# Design review of a minibinder against an ABM domain-containing protein

The target was an ABM domain-containing protein from Mycobacteriales.

Target sequence: MIAVIAEVRVKDGAESDFVAVVEALSRRVHEHEPGNLMYRLTRSPSETRQYKFIELYADGAALRAHGESPHFRASLDSMEGLLDGAPRIEYLDVVHLGE

Starting binder sequence: MTSKELLEFAKENFEELLEGARKHGLKEVVIFIQFVYIKIYEYREDGIELTEKEKEYILEGIKKYLQ

In silico complex, binder last:
């Protein structure tokens, strides 16, 4: 299981457009990516242009399917003009805690 | 160079590779760094070796993004 935390800063005034892009992306992820276990957009309460994607994937094949998907690739093109600087991304191994 | 040697080098330098790719753009991080991470994961979990083409791709990115 792989976690991804992608931190982005949205341009001033682009927040509504950004959320709309992510809403469409998230819908496609849920429809087309059975290996995605979580896809959530979060926002800092104190830095309101700062957002984090919180993502979980079953394995490397699931993460590859996400990165290669037409809906993800299209979302990157749509976001390019909406972001203030380059994103910071963390790829994390999930530590399995017993049930 | 073996899959193990190359992937261990990439893992040891992963944060520097990520930062270098990030300076080139969003797509460079998502395409290259994600590929490298997936291959590190697959080798560790499943013993999946790199092809020679995949080794060349990783080596090219190391050259480009590590300076």

All structures and outcomes were computed, not measured by experiment.

1. Against the target, the p.Leu18Gln variant was predicted to perform far better than the starting design. In the binder's first helix, Leu18 had only grazed target Ile89, whereas glutamine rested against that strand residue and hydrogen-bonded to its backbone. An amide can pair with exposed backbone groups as leucine cannot, which probably explained the gain. This variant became the baseline.

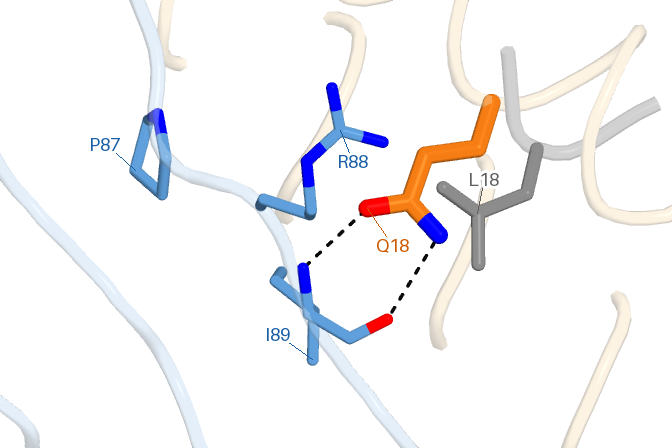
The p.Leu18Gln swap, with the old side chain in gray, the new one in orange, and target Pro87, Arg88 and Ile89 in blue. Here and below, any dashes link polar atoms that lie close in one sampled model; only those that persist from model to model count as bonds in the text.

2. Under p.Arg22Thr/p.Leu26Phe, predicted affinity moved upward. Threonine in the first helix gave up hydrogen bonds to the backbone of target Ala86 and Pro87, but removed a positive charge near target Arg88. In the second helix, phenylalanine kept leucine's hydrophobic contacts with target Leu76, Met79, Leu83 and Pro87, and added a backbone hydrogen bond to target Glu80. Less repulsion or fuller packing could have helped, and both swaps entered the baseline.

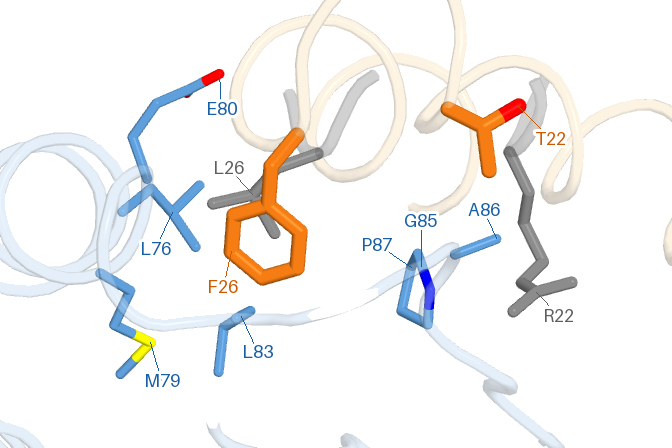
The p.Arg22Thr/p.Leu26Phe swaps with target Leu76, Met79, Glu80, Leu83, Ala86 and Pro87.

3. When p.Arg44Lys was put into the binder, modelled affinity fell sharply. Both residues, late in the second helix, formed a salt bridge with target Asp93, so the contacts did not readily explain the drop. Arginine's broad guanidinium group may have met the carboxylate with better geometry. The baseline kept Arg44.

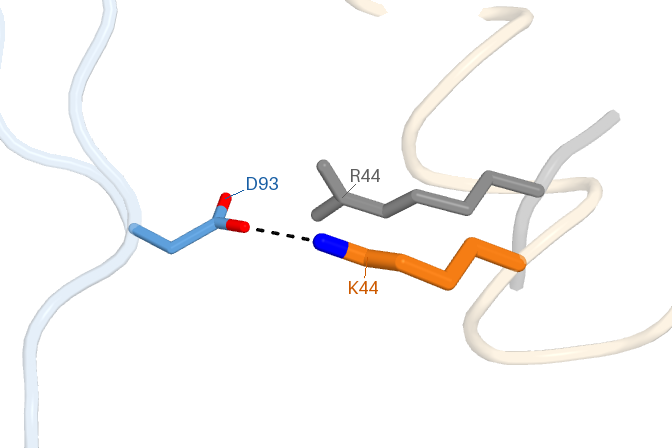
The p.Arg44Lys swap beside target Asp93.

4. In the p.Phe26Ala/p.Arg44Lys variant, predicted recognition of the target was far poorer. Alanine kept only target Pro87 from phenylalanine's hydrophobic patch, while lysine still paired with target Asp93. Because the lysine swap had already been very costly alone, the price of the lost packing could not be separated. Neither swap was kept.

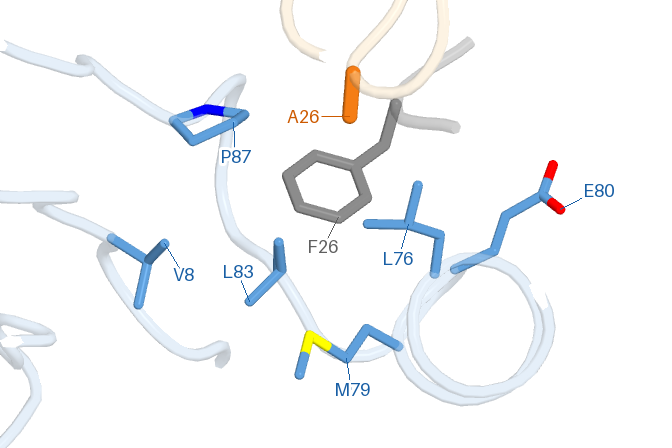
The p.Phe26Ala swap with target Val8, Leu76, Met79, Glu80, Leu83 and Pro87.

5. Introduced into this binder, p.Phe14Tyr/p.Glu19Phe was a large setback for predicted binding. In the first helix, Tyr14 preserved the contact with target Tyr91 and added a hydrogen bond to the backbone of target Ile89. Binder Glu19 had brushed target Ala86, but phenylalanine there found no lasting partner. An exposed ring or an awkwardly placed hydroxyl might have outweighed the new bond. The pair was dropped.

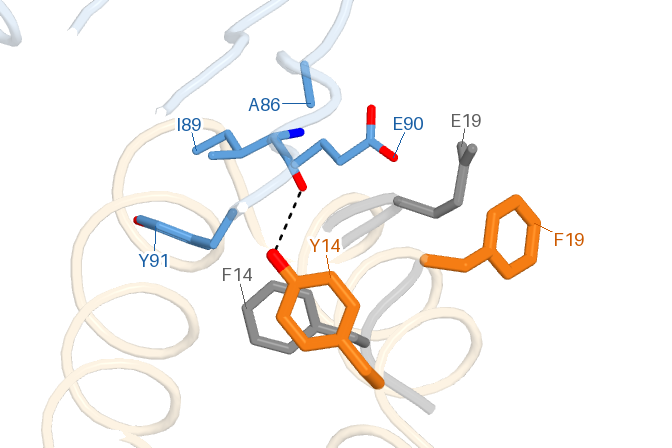
The p.Phe14Tyr/p.Glu19Phe swaps with target Ala86, Ile89, Glu90 and Tyr91.

6. For the p.Val29Met/p.Lys39Tyr variant, computed affinity improved. In the second helix, Val29 had made no consistent contact, whereas the longer methionine reached target Pro87 and Ile89. Binder Lys39 had put a positive charge beside target Arg64, while tyrosine lay against that arginine and hydrogen-bonded to it. Either change could have contributed, and both joined the baseline.

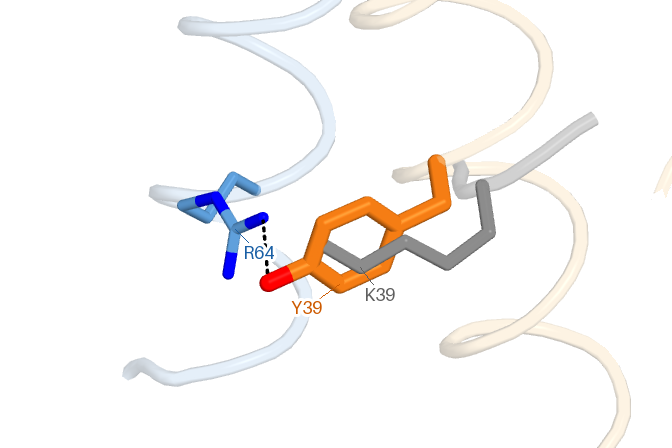
The p.Lys39Tyr swap beside target Arg64.

7. Against the target, the p.Tyr39Ser variant was predicted to perform worse than the baseline. Serine retained a hydroxyl but lost both the hydrogen bond and the packing with target Arg64. This suggested that the ring supplied useful reach and surface, beyond simply removing lysine's charge. Tyrosine stayed.

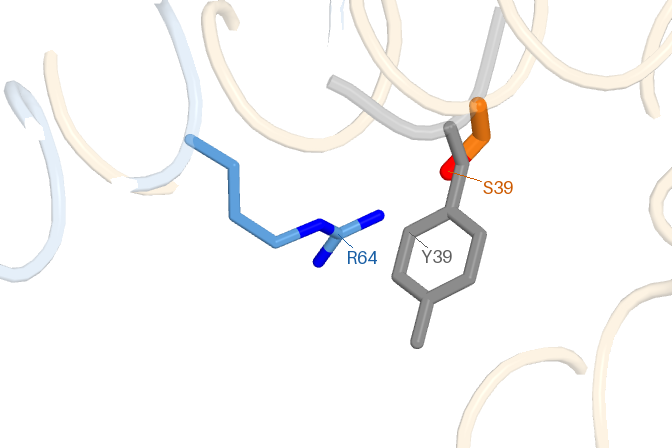
The p.Tyr39Ser swap beside target Arg64.

8. Under p.Gln18Arg, modelled affinity moved steeply downward. Arginine lost the hydrogen bond to the backbone of target Ile89 and only skimmed target Arg88, whose salt bridge with binder Glu15 also disappeared. A long, positive side chain seemed poorly suited to a site that called for backbone pairing next to another arginine. The baseline kept Gln18.

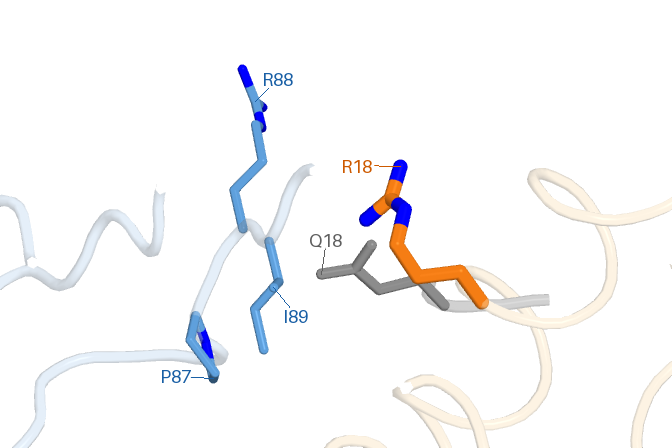
The p.Gln18Arg swap with target Pro87, Arg88 and Ile89.

9. When p.Tyr41Asn was put into the binder, predicted affinity fell. From the second helix, Tyr41 had covered target Ile2, Leu63 and Tyr91 and hydrogen-bonded to target Asp93. Asparagine made only glancing contact with target Ile2 and Gly60, and was probably too short to fill either role. It was not adopted.

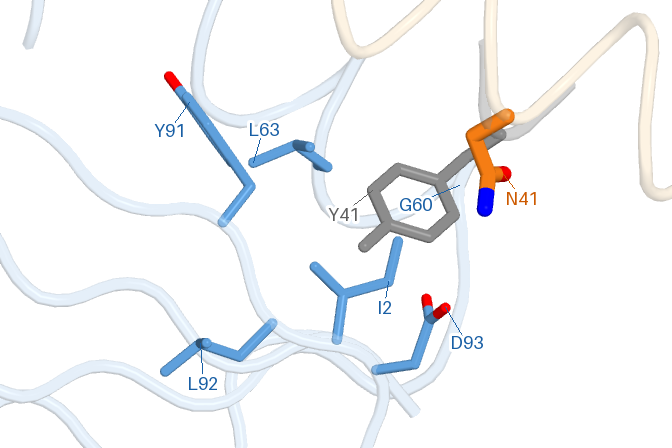
The p.Tyr41Asn swap with target Ile2, Gly60, Leu63, Tyr91 and Asp93.

10. In the p.Glu15Trp variant, predicted recognition of the target was intact, at about the baseline level. This first-helix position traded a salt bridge with target Arg88 for packing across target Arg88, Ile89 and Glu90. The broad indole surface apparently made up for the lost charge pair without surpassing it, and the baseline kept Glu15.

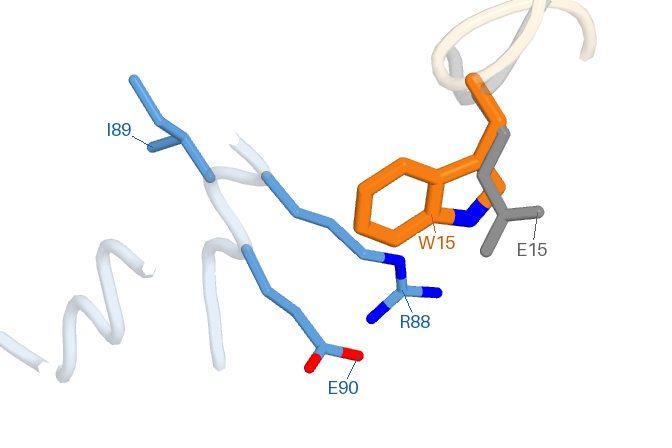
The p.Glu15Trp swap with target Arg88, Ile89 and Glu90.

11. Introduced into this binder, p.Phe14Val/p.Phe26Trp was a roughly neutral change for predicted binding. Valine lost phenylalanine's contact with target Tyr91. Tryptophan held the patch of target Leu76, Met79, Leu83 and Pro87, and touched target Ala86 in place of Glu80. The two effects may have cancelled, or both may have been small. The baseline was unchanged.

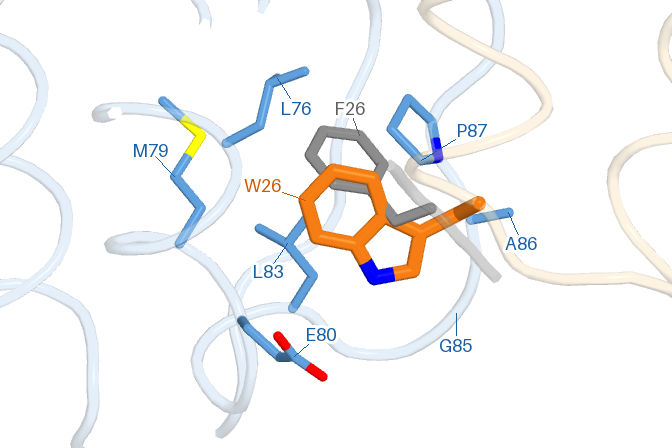
The p.Phe26Trp swap with target Leu76, Met79, Glu80, Leu83, Ala86 and Pro87.

12. For the p.Lys27Met/p.Tyr37Phe variant, computed affinity declined. In the second helix, methionine kept lysine's contact with target Leu76 but lost the salt bridge with target Asp77. Binder Phe37 leaned on target Tyr91 as tyrosine had. The missing charge pair was the more visible explanation, although neither swap was tested alone. Both were discarded.

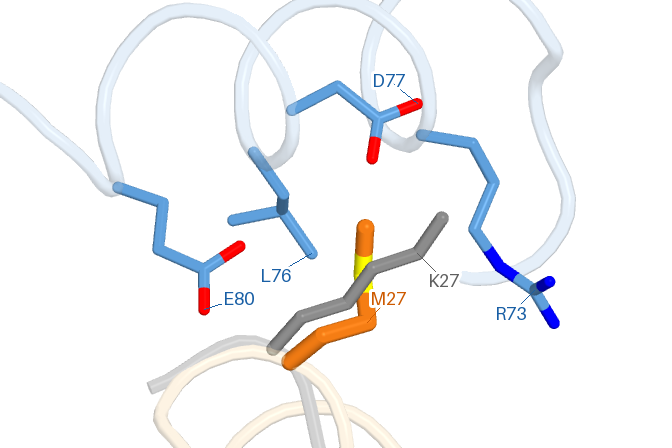
The p.Lys27Met swap with target Arg73, Leu76, Asp77 and Glu80.

13. Against the target, the p.Tyr39Asp variant was predicted to perform worse than the baseline. Aspartate formed a salt bridge with target Arg64 in place of tyrosine's hydrogen bond and packing. Charged groups must shed water to pair, which may explain why the opposite charge was worth less here than a ring against the arginine. The baseline kept Tyr39.

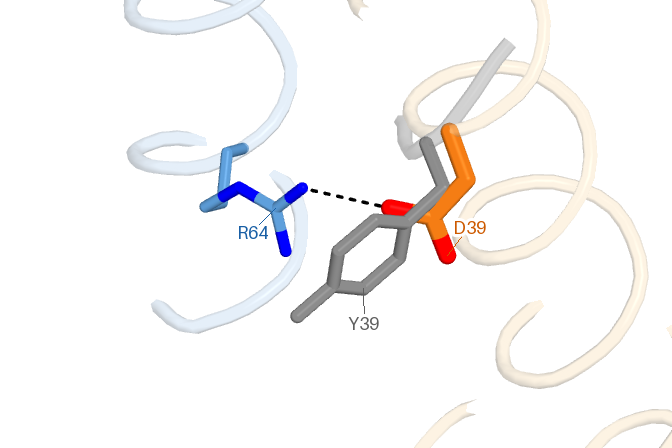
The p.Tyr39Asp swap beside target Arg64.

14. Under p.Tyr41Lys/p.Arg44His, predicted affinity moved far downward. Lysine touched target Ile2 and formed a salt bridge with target Asp93, but lost tyrosine's contacts with target Leu63 and Tyr91. Histidine gave up arginine's bridge to the same aspartate and found no stable partner. Relocating the charge pair apparently could not cover the combined losses, and neither swap was retained.

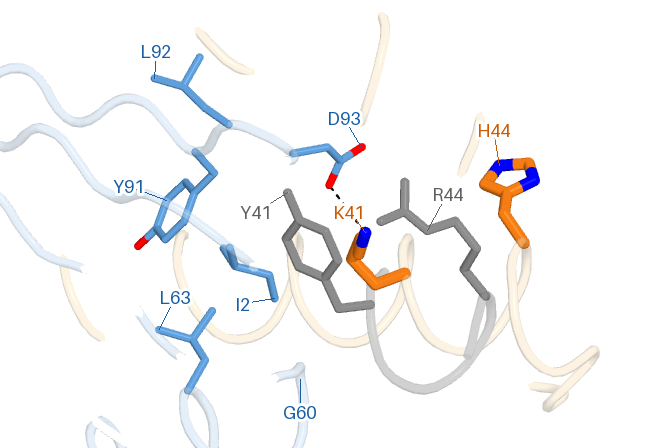
The p.Tyr41Lys/p.Arg44His swaps with target Ile2, Leu63, Tyr91 and Asp93.

15. When p.Ile33Met/p.Tyr39Trp was put into the binder, modelled affinity fell. At position 33 in the second helix, both side chains merely brushed target Tyr91. Tryptophan lost tyrosine's hydrogen bond to target Arg64 and scarcely met that residue. This hinted that not every aromatic ring would serve, though methionine could have shared the blame. The pair was set aside.

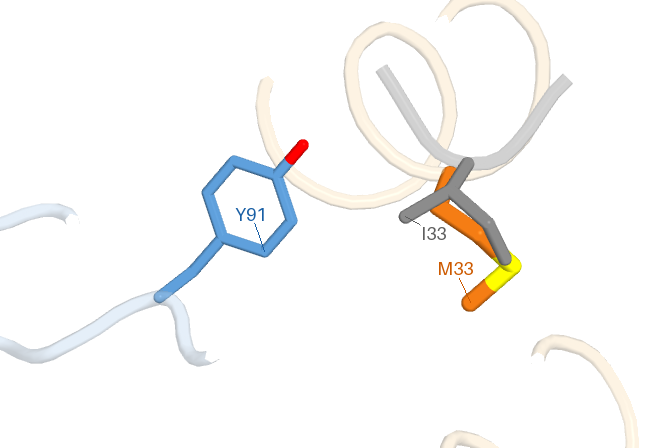
The p.Ile33Met swap beside target Tyr91.

16. In the p.Glu15Arg/p.Tyr39Trp variant, predicted recognition of the target was poorer. Binder Arg15 lay against target Arg88, replacing a salt bridge with two neighbouring positive charges, and tryptophan again made little contact with target Arg64. Both were plausible penalties, but their shares were unresolved. The baseline stood.

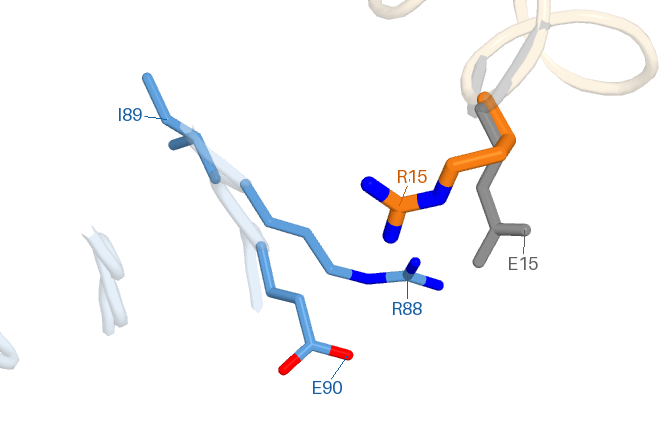
The p.Glu15Arg swap with target Arg88, Ile89 and Glu90.

17. Introduced into this binder, p.Gln18Ile/p.Met29Trp was a major setback for predicted binding. Isoleucine lost glutamine's packing and its hydrogen bond to the backbone of target Ile89, while tryptophan kept methionine's contacts with target Pro87 and Ile89. The result fitted the earlier preference for glutamine, although a cost from tryptophan's bulk could not be excluded. Neither swap was carried forward.

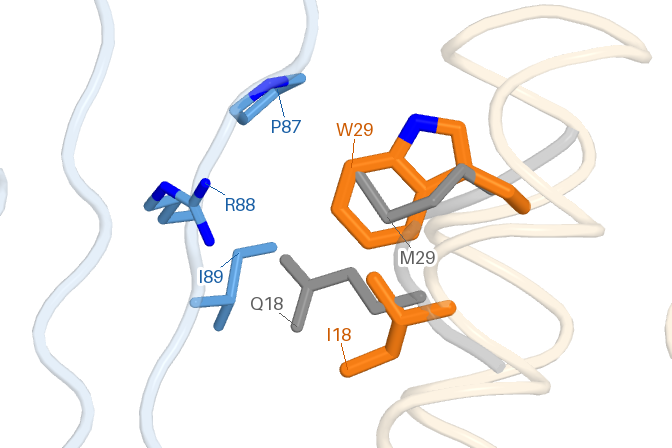
The p.Gln18Ile/p.Met29Trp swaps with target Pro87, Arg88 and Ile89.

18. For the p.Tyr41Glu variant, computed affinity declined. Glutamate still reached target Ile2 but lost target Leu63 and Tyr91, and put a negative charge near target Asp93 in place of a hydrogen bond. Since neutral asparagine had also fared worse, the missing tyrosine contacts probably mattered apart from any repulsion. The baseline kept Tyr41.

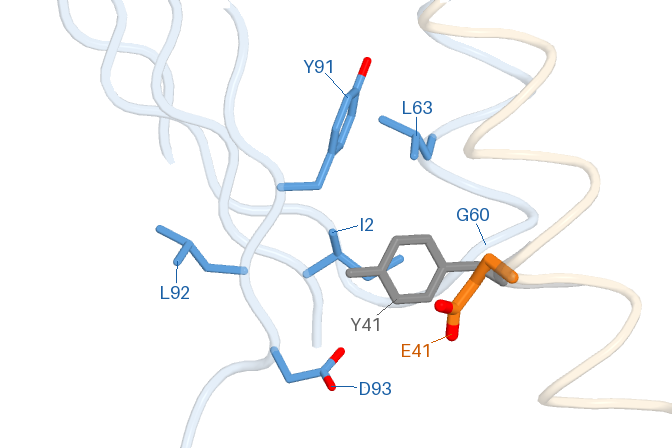
The p.Tyr41Glu swap with target Ile2, Leu63, Tyr91 and Asp93.

19. Against the target, the p.Ile38Ala/p.Glu42Asn variant was predicted to perform far worse than the baseline. In the second helix, alanine still touched target Leu63 and Arg64 and added Gly60, but had less hydrophobic surface to offer. Asparagine exchanged the salt bridge with target Arg64 for hydrogen bonds to the backbone of target Gly60 and Ala61. Lost bulk, lost charge or both could have been responsible, and the pair was rejected.

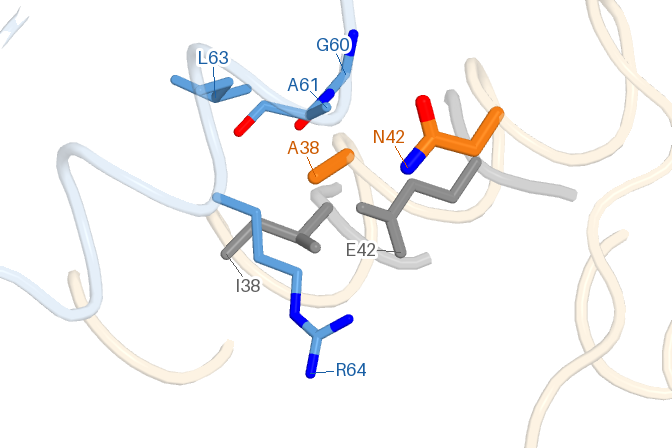
The p.Ile38Ala/p.Glu42Asn swaps with target Gly60, Ala61, Leu63 and Arg64.

The best design was variant 6, carrying p.Leu18Gln/p.Arg22Thr/p.Leu26Phe/p.Val29Met/p.Lys39Tyr. It was predicted to bind far better than the starting design, and its interface was modelled with confidence.

Final binder sequence: MTSKELLEFAKENFEELQEGATKHGFKEMVIFIQFVYIYIYEYREDGIELTEKEKEYILEGIKKYLQ

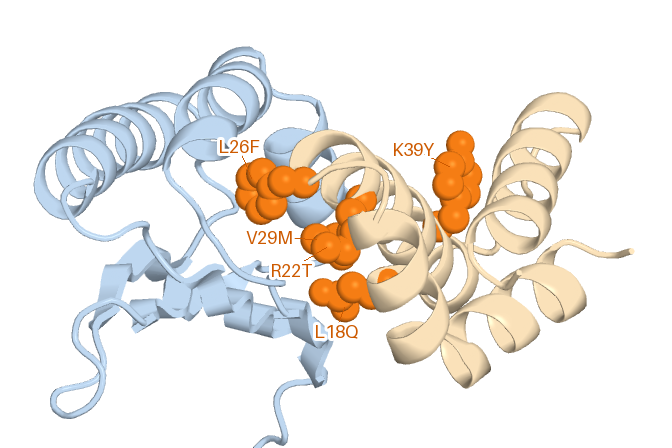
The whole final complex, with the target in pale blue, the binder in pale orange and the side chains that differ from the start as orange spheres.

The predictions most clearly favored two binder residues: Gln18, whose amide bonded to the backbone of target Ile89, and Arg44, paired with target Asp93, where even lysine was very costly. Single swaps also supported tyrosine at binder positions 39 and 41. Each combined ring packing with a hydrogen bond, the first at target Arg64 and the second among target Ile2, Leu63, Tyr91 and Asp93.

On the less certain evidence of paired swaps, the predictions favored a large hydrophobic residue at binder position 26, facing target Leu76, Met79, Leu83 and Pro87, with binder Thr22 and Met29 alongside. They likewise favored keeping binder Lys27 opposite target Asp77, and binder Ile38 and Glu42 around target Arg64. Binder position 15 accepted either glutamate or tryptophan.

The predictions generally argued against placing like charges near target Arg64, Arg88 or Asp93, and against shrinking the tyrosines at binder positions 39 and 41. They gave little reason to trade a well-packed side chain for a new hydrogen bond or salt bridge alone.